User: The target is an addiction module toxin of the HicA family.

Target sequence: MPKLKRISGEEAIKRLEKLGFKQIRRRGSHVVLKKQTSEGEIGCVVPLHKELAIGALRGILKQAKLTVEEFSKV

Starting nanobody: QVQLQESGGGLVQAGSSLRLACAATGSIANILQIGWYRQAPGKQRGMVAIILLLDVKLYADSVKGRFTISRDNAKNTVYLQMNSLKPEDTATYYCHADDANGDSDDEDDYDYWGQGTQVTVSS

Backbone model:
Amino acid sequence: MPKLKRISGEEAIKRLEKLGFKQIRRRGSHVVLKKQTSEGEIGCVVPLHKELAIGALRGILKQAKLTVEEFSKV
Amino acid sequence: QVQLQESGGGLVQAGSSLRLACAATGSIANILQIGWYRQAPGKQRGMVAIILLLDVKLYADSVKGRFTISRDNAKNTVYLQMNSLKPEDTATYYCHADDANGDSDDEDDYDYWGQGTQVTVSS
């Protein structure tokens, strides 16, 4: 299985945008992203940290309904 | 260790309202998301409404505009206000919490589900 790398919040946002998410709003040091699907909205909240902890990144992917494999391809 | 207890289900006529409550016990300091799923007989369980961090709310298209999710942090409780109920809303409604505490490879150990509450909407 591919491993998640420690990346910045900004890099995570760029990858999520490539996967169809749009930035909806920013609140302080966090960005909300959403994606419309046939079943409804999915979304996640990304901290704008210089380097995301692996656990934080994995939580973001779980919210976004993404596997590590899908996220790593972009 | 989180325990979830649903309440507020019942049998109502189409067009009626119901309010579901999900009371959580145990440690929820790191809850990533909490909300409601539903399952009708013979169908897969599907998302209805969830709350993410920073009070970000997501809804299924079929309930958007009719259902409202909210959280009372002081009572450790999540509510689903269901207005303009339709027979197709008939299902068992489950409370779900997702506690993503730091383990990148063990995602299933952090899902918590309630026992479900039945909502039946007659025409």
């Amino acid at each position: 299985m591919p491993k998640l790398k420690r990346i910045s919040g900004e890099e995570a946002i760029k990858r999520l945008e490539k996967l169809g998410f749009k930035q909806i709003r920013r609140r302080g040091s966090h960005v909300v992203l959403k994606k419309q699907t046939s079943e409804g909205e999915i979304g996640c909240v990304v901290p704008l940290h210089k380097e995301l902890a692996i656990g934080a990144l994995r939580g973001i992917l779980k919210q976004a309904k993404l596997t590590v494999e899908e996220f790593s391809k972009v | 260790q989180v325990q979830l207890q649903e309440s507020g289900g019942g049998l109502v006529q189409a067009g009626s309202s119901l309010r579901l409550a999900c009371a959580a016990t145990g440690s929820i300091a790191n809850i990533l998301q909490i909300g409601w799923y539903r399952q009708a007989p013979g169908k897969q369980r599907g998302m209805v409404a969830i709350i993410l961090l920073l009070d970000v709310k997501l809804y299924a298209d079929s309930v958007k505009g009719r259902f409202t999710i909210s959280r009372d942090n002081a009572k450790n409780t999540v509510y689903l206000q269901m207005n303009s109920l339709k027979p197709e809303d008939t299902a068992t409604y489950y409370c779900h919490a997702d506690d993503a505490n730091g383990d990148s490879d063990d995602e299933d150990d952090y899902d918590y589900w309630g026992q479900g509450t039945q909502v039946t909407v007659s025409s």

Model: All structures and binding outcomes here are computed predictions, with no laboratory measurement behind them.

User: Numbering each chain sequentially, what do the nanobody swaps L58H and S104P do?

Model: The variant ranks lower, so the starting design remains the template. In CDR2, L58 rests against target K34, I42 and G43, while in CDR3 the S104 backbone hydrogen-bonds to target R58. The variant cannot be placed reliably on the target, so either swap could be responsible.

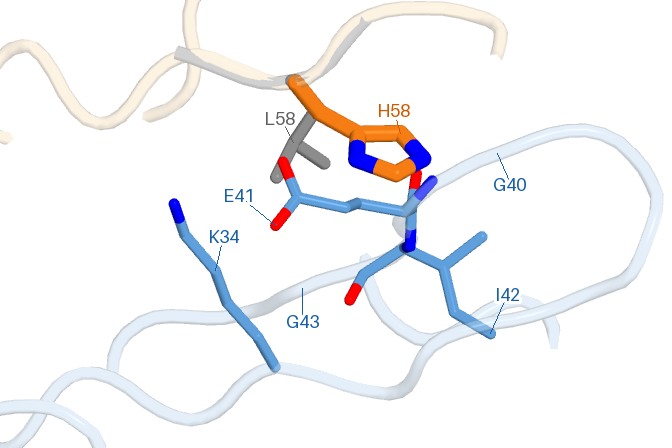
L58H overlaid on the earlier pose, with the old side chain gray, the new one orange, and target residues including K34, I42 and G43 blue. The close-ups each come from a single predicted structure, whose polar contacts are dashed; the text follows the consensus of the predictions, so the two can differ.

User: What about D98L in CDR3?

Model: It is predicted to bind more tightly and becomes the template. Aspartate forms a salt bridge with K62 on the target's helix. Leucine gives that up but still lies against K62 and also reaches target G59, suggesting that nonpolar packing is worth more here than the charge pair.

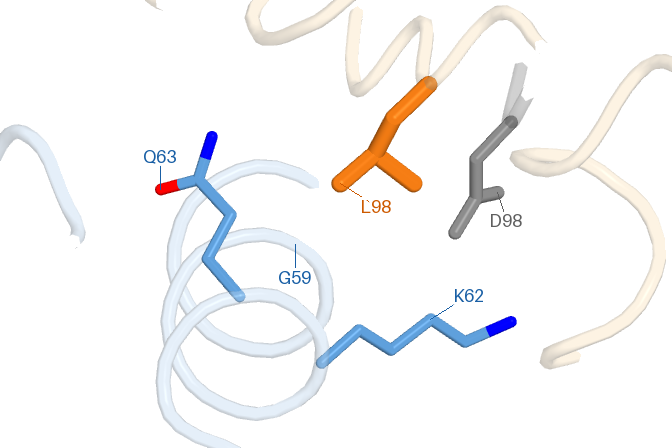
D98L beside target G59, K62 and Q63.

User: And A100F with G102F, in the same loop?

Model: This ranks higher, and both swaps carry forward. A100 touches target G55, and G102 shares a backbone hydrogen bond with it. In the variant the nanobody shifts: F100 covers target A56 and G59, while F102 settles among target H30, V45, P47, A56 and I60. The rings probably bury a largely nonpolar surface between helix and strands, though their contributions cannot be separated.

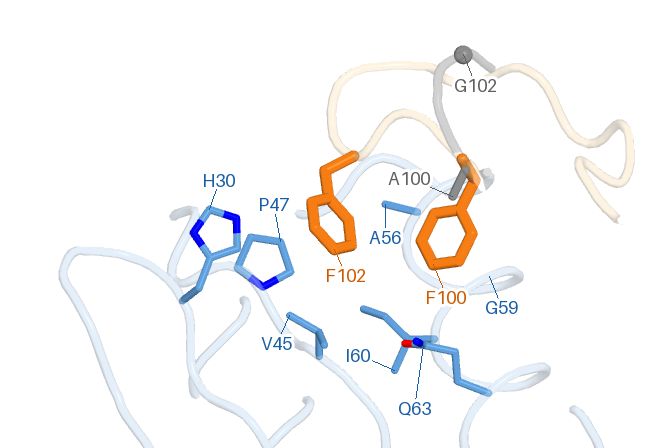
G102F and A100F in the new pose, with the old binder overlaid, near target H30, V45, P47, A56, G59 and I60.

User: What if L98D and F102G restore two original residues?

Model: Predicted binding is far weaker. D98 regains the salt bridge to target K62 but lacks leucine's contact with Q63. G102 only grazes target A53 and A56, vacating the ring's site. Lost packing is the likely cost, and keeping F100 does not make up for it.

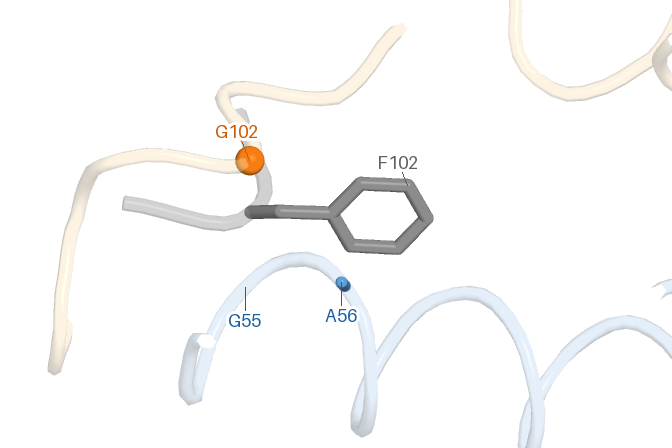
F102G near target G55 and A56, with the old binder overlaid on the new pose.

User: How does L53Q in CDR2 fare?

Model: It ranks below the template. Leucine contacts target H30 and V45. Glutamine keeps V45 and hydrogen-bonds to target Q63, but the pose moves, and binder Q33 loses its own bond to Q63. A polar side chain seems less suited to this spot.

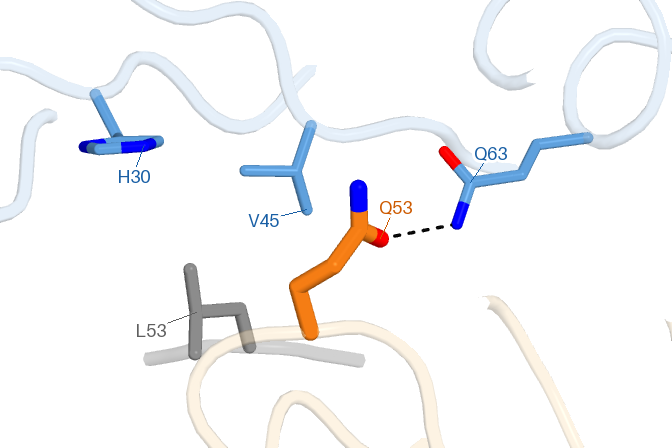
L53Q with target H30, V45 and Q63.

User: What comes of Q33D, K57A and D99S together?

Model: They are predicted to tighten binding, and all three enter the template. In CDR1, D33 hydrogen-bonds to target Q63 just as glutamine does. Binder position 57 stays peripheral, and neither residue at 99 has a lasting contact. Binder V56 and L58 gain packing on target K34 and G43 respectively, but the contacts single out no swap as the cause.

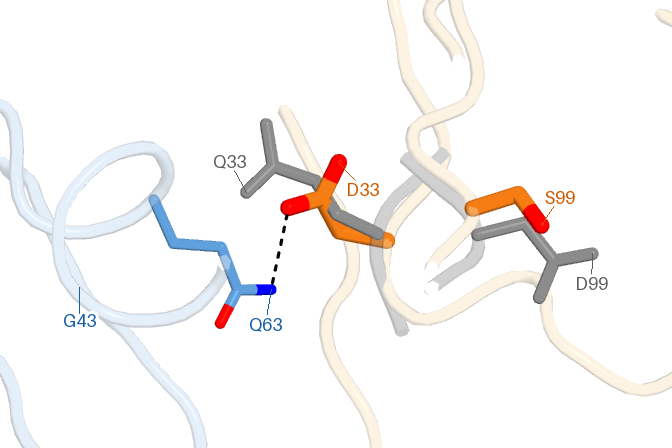
Q33D and D99S with target G43 and Q63.

User: And L53F, F100M and D111S?

Model: That variant ranks lower. F53 adds target H30 to leucine's V45 contact. However, M100 keeps only target A56 where the ring also covers G59 and Q63, and S111 drops the salt bridge to target K62. The losses along the helix may outweigh the gain.

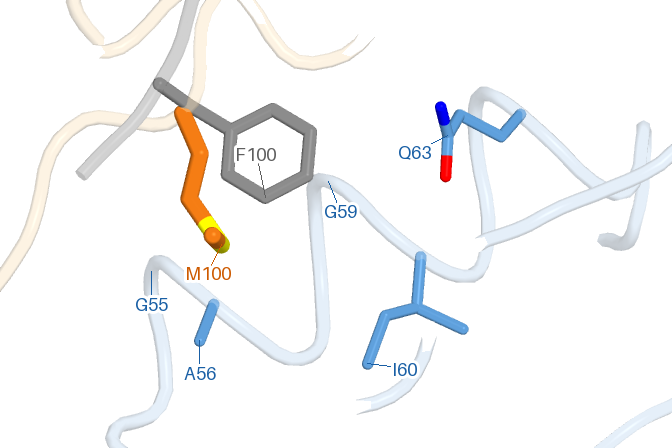
F100M against target G55, A56, G59, I60 and Q63.

User: Suppose L53F comes with D55Y and Y59L instead?

Model: This set ranks far lower. F53 again adds target H30, Y55 skims target R25 as aspartate does, and L59 preserves the backbone bonds to target E41. Elsewhere, packing on target R26, K34 and E39 lapses while CDR3 gains helix contacts. These mixed changes do not explain so large a drop.

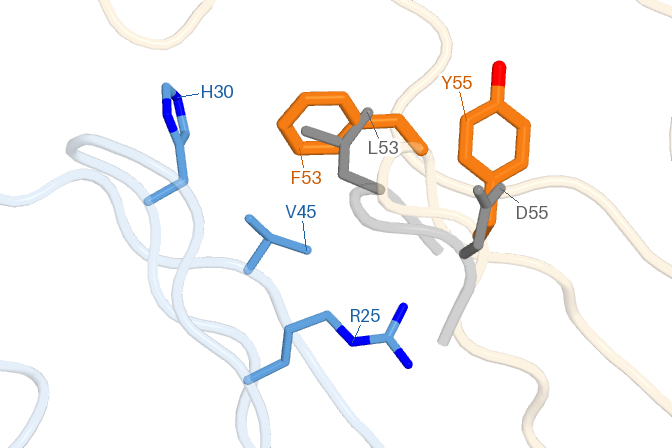
L53F and D55Y near target R25, H30 and V45.

User: What do L32I and L54F do?

Model: The pair ranks higher, giving a new template. Binder position 32 only brushes target Q63 either way. F54 keeps the backbone bond to target R25 and the packing on R27 and V32, while trading packing on R25 and R26 for H30. A flat ring may suit those arginine and histidine neighbours, although I32 could also contribute.

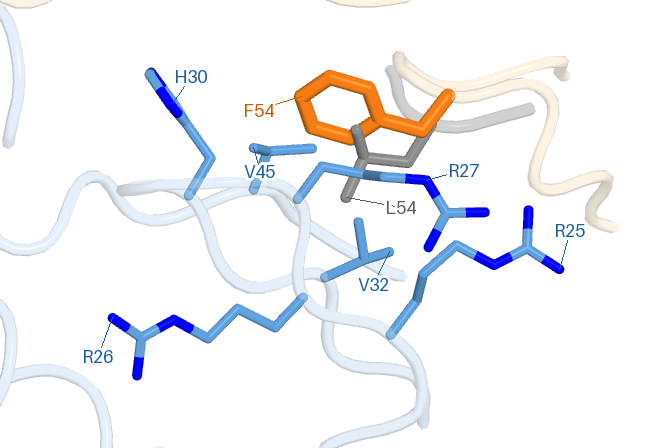
L54F among target R25, R26, R27, H30 and V32.

User: How about L52R with D55M?

Model: It is expected to bind far more weakly. In the template, L52 lies against target G43, and D55 hardly meets target R25. No dependable pose emerges for the variant. A long, charged arginine may fit poorly against that strand, but this is only an inference.

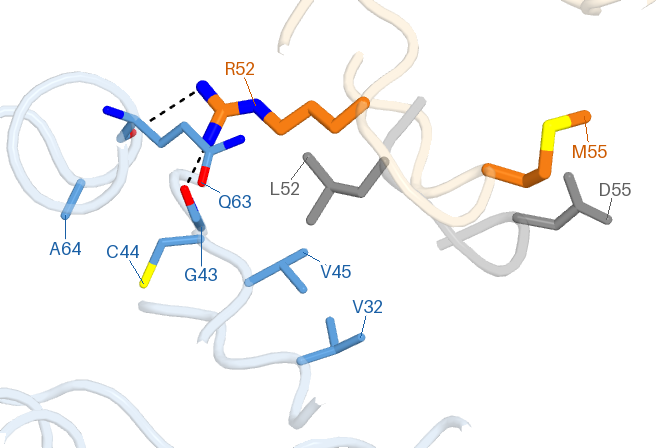
L52R and D55M with target V32, G43, V45 and Q63.

User: And L53S with F54G?

Model: These rank far below the template. S53 makes a backbone hydrogen bond to target R27 but loses leucine's packing on V45. G54 has none of the ring's steady contacts with target R27, H30 and V32. Removing two adjacent hydrophobic side chains probably leaves the strands poorly covered.

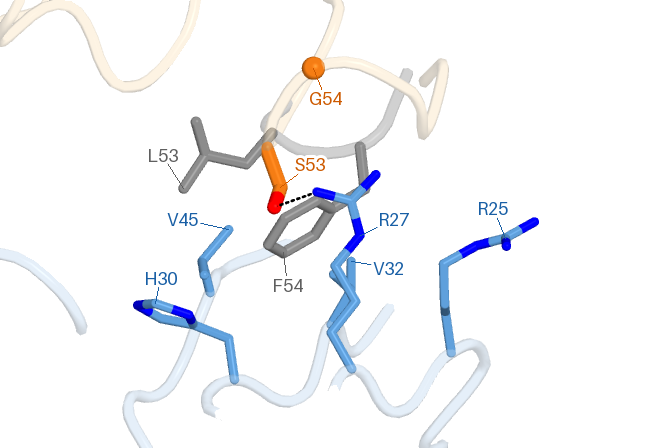
F54G and L53S beside target R25, R27, H30, V32 and V45.

User: What does L58V do alone?

Model: It weakens predicted binding. Leucine spans target K34, E41, I42 and G43, whereas valine reaches only K34 and E41. Both are hydrophobic, so the difference likely lies in leucine's length and shape.

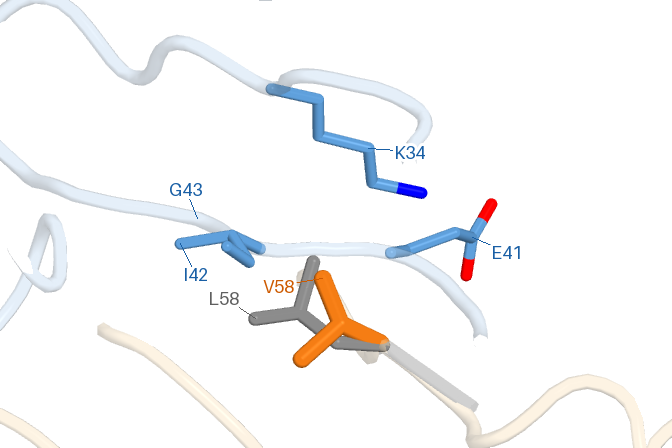
L58V against target K34, E41, I42 and G43.

User: What about L53F paired with N101Q?

Model: The variant ranks far lower. F53 contacts target V45 as leucine does, Q101 loses a glancing contact with target A56, and binder V56 leaves target K34. Such small changes hardly account for the result. Each variant containing L53F ranks lower, which casts suspicion on it without isolating it.

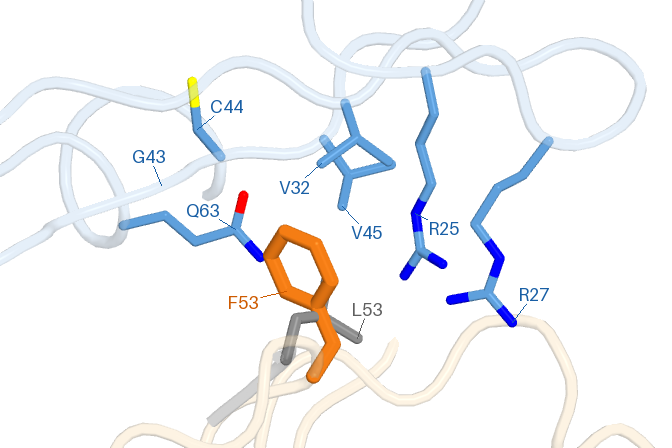
L53F near target V32, G43, V45 and Q63, with the old binder overlaid on the new pose.

User: How do A57Q and F100K compare with the template?

Model: Modelled binding is weaker. Q57 adds a backbone hydrogen bond to target K34, which alanine scarcely reaches. K100 touches target G55 and bonds to its backbone, abandoning the ring's packing on A56, G59 and I60. The new polar bonds apparently cannot replace that coverage of the helix.

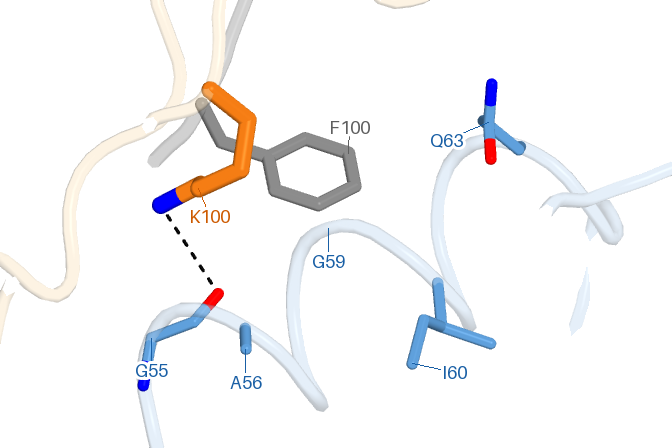
F100K beside target G55, A56, G59 and I60.

User: And D55N by itself?

Model: It ranks about level, and the template keeps D55. Both side chains make only marginal contact with target R25, so the negative charge seems to matter little.

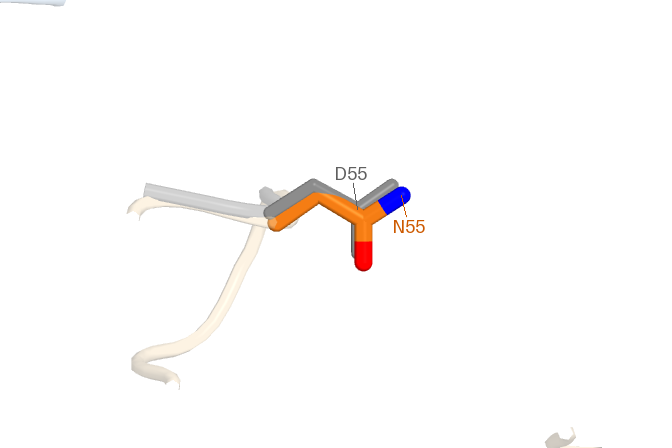
D55N, with no target residue near enough to draw.

User: What happens with L52I, L58H and N101S?

Model: This variant is predicted to bind far more weakly. In the template, L52 and L58 both meet the target strand at G43, while N101 is at the fringe near target A56. The variant has no trustworthy pose, as with the earlier L58H variant. Disturbed leucine packing is plausible, but no single swap can be blamed.

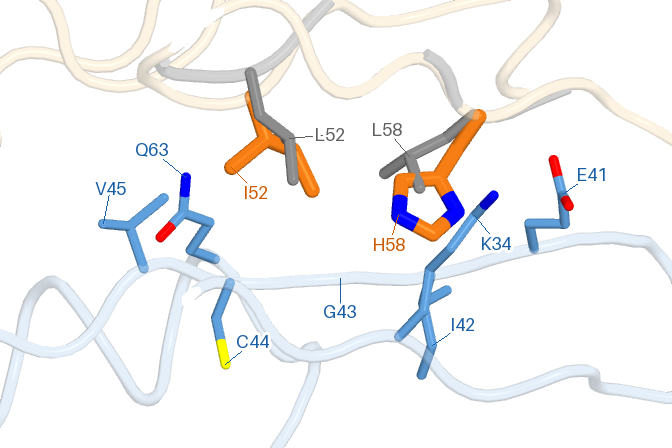
L52I and L58H overlaid on the earlier pose, near target K34, E41, I42, G43 and V45.

User: Which design is best overall, and what does this target want?

Model: The best carries L32I, Q33D, L54F, K57A, D98L, D99S, A100F and G102F. It ranks far above the start, and its interface is modelled with confidence.

Its sequence: QVQLQESGGGLVQAGSSLRLACAATGSIANIIDIGWYRQAPGKQRGMVAIILLFDVALYADSVKGRFTISRDNAKNTVYLQMNSLKPEDTATYYCHALSFNFDSDDEDDYDYWGQGTQVTVSS

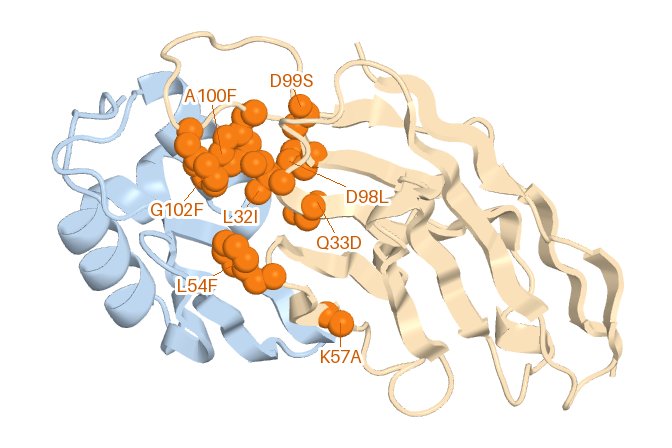
The whole final complex, with the target pale blue, the binder pale orange, and side chains that differ from the start as orange spheres.

The predictions favor two hydrophobic patches on the binder. In CDR2, leucines at 52, 53 and 58, with F54 and V56, cover the target's strands. In CDR3, L98 and F100 lie along the helix, while F102 reaches between target I60 and H30, V45 and P47.

Polar contacts surround these patches. Binder D105, E107 and D111 pair with target R6, R58 and K62, and binder K64 with target E41. Binder D33, Y37, D61 and the Y59 backbone hydrogen-bond to target Q63, K65, Q36 and E41, respectively.

Single swaps support leucine over glutamine at 53, over valine at 58 and over aspartate at 98. Less directly, combined swaps argue against arginine at 52, phenylalanine at 53, histidine at 58, and removing the rings at 54, 100 or 102. Overall, the predictions favor keeping well-fitted nonpolar side chains over trading them for an extra hydrogen bond or salt bridge.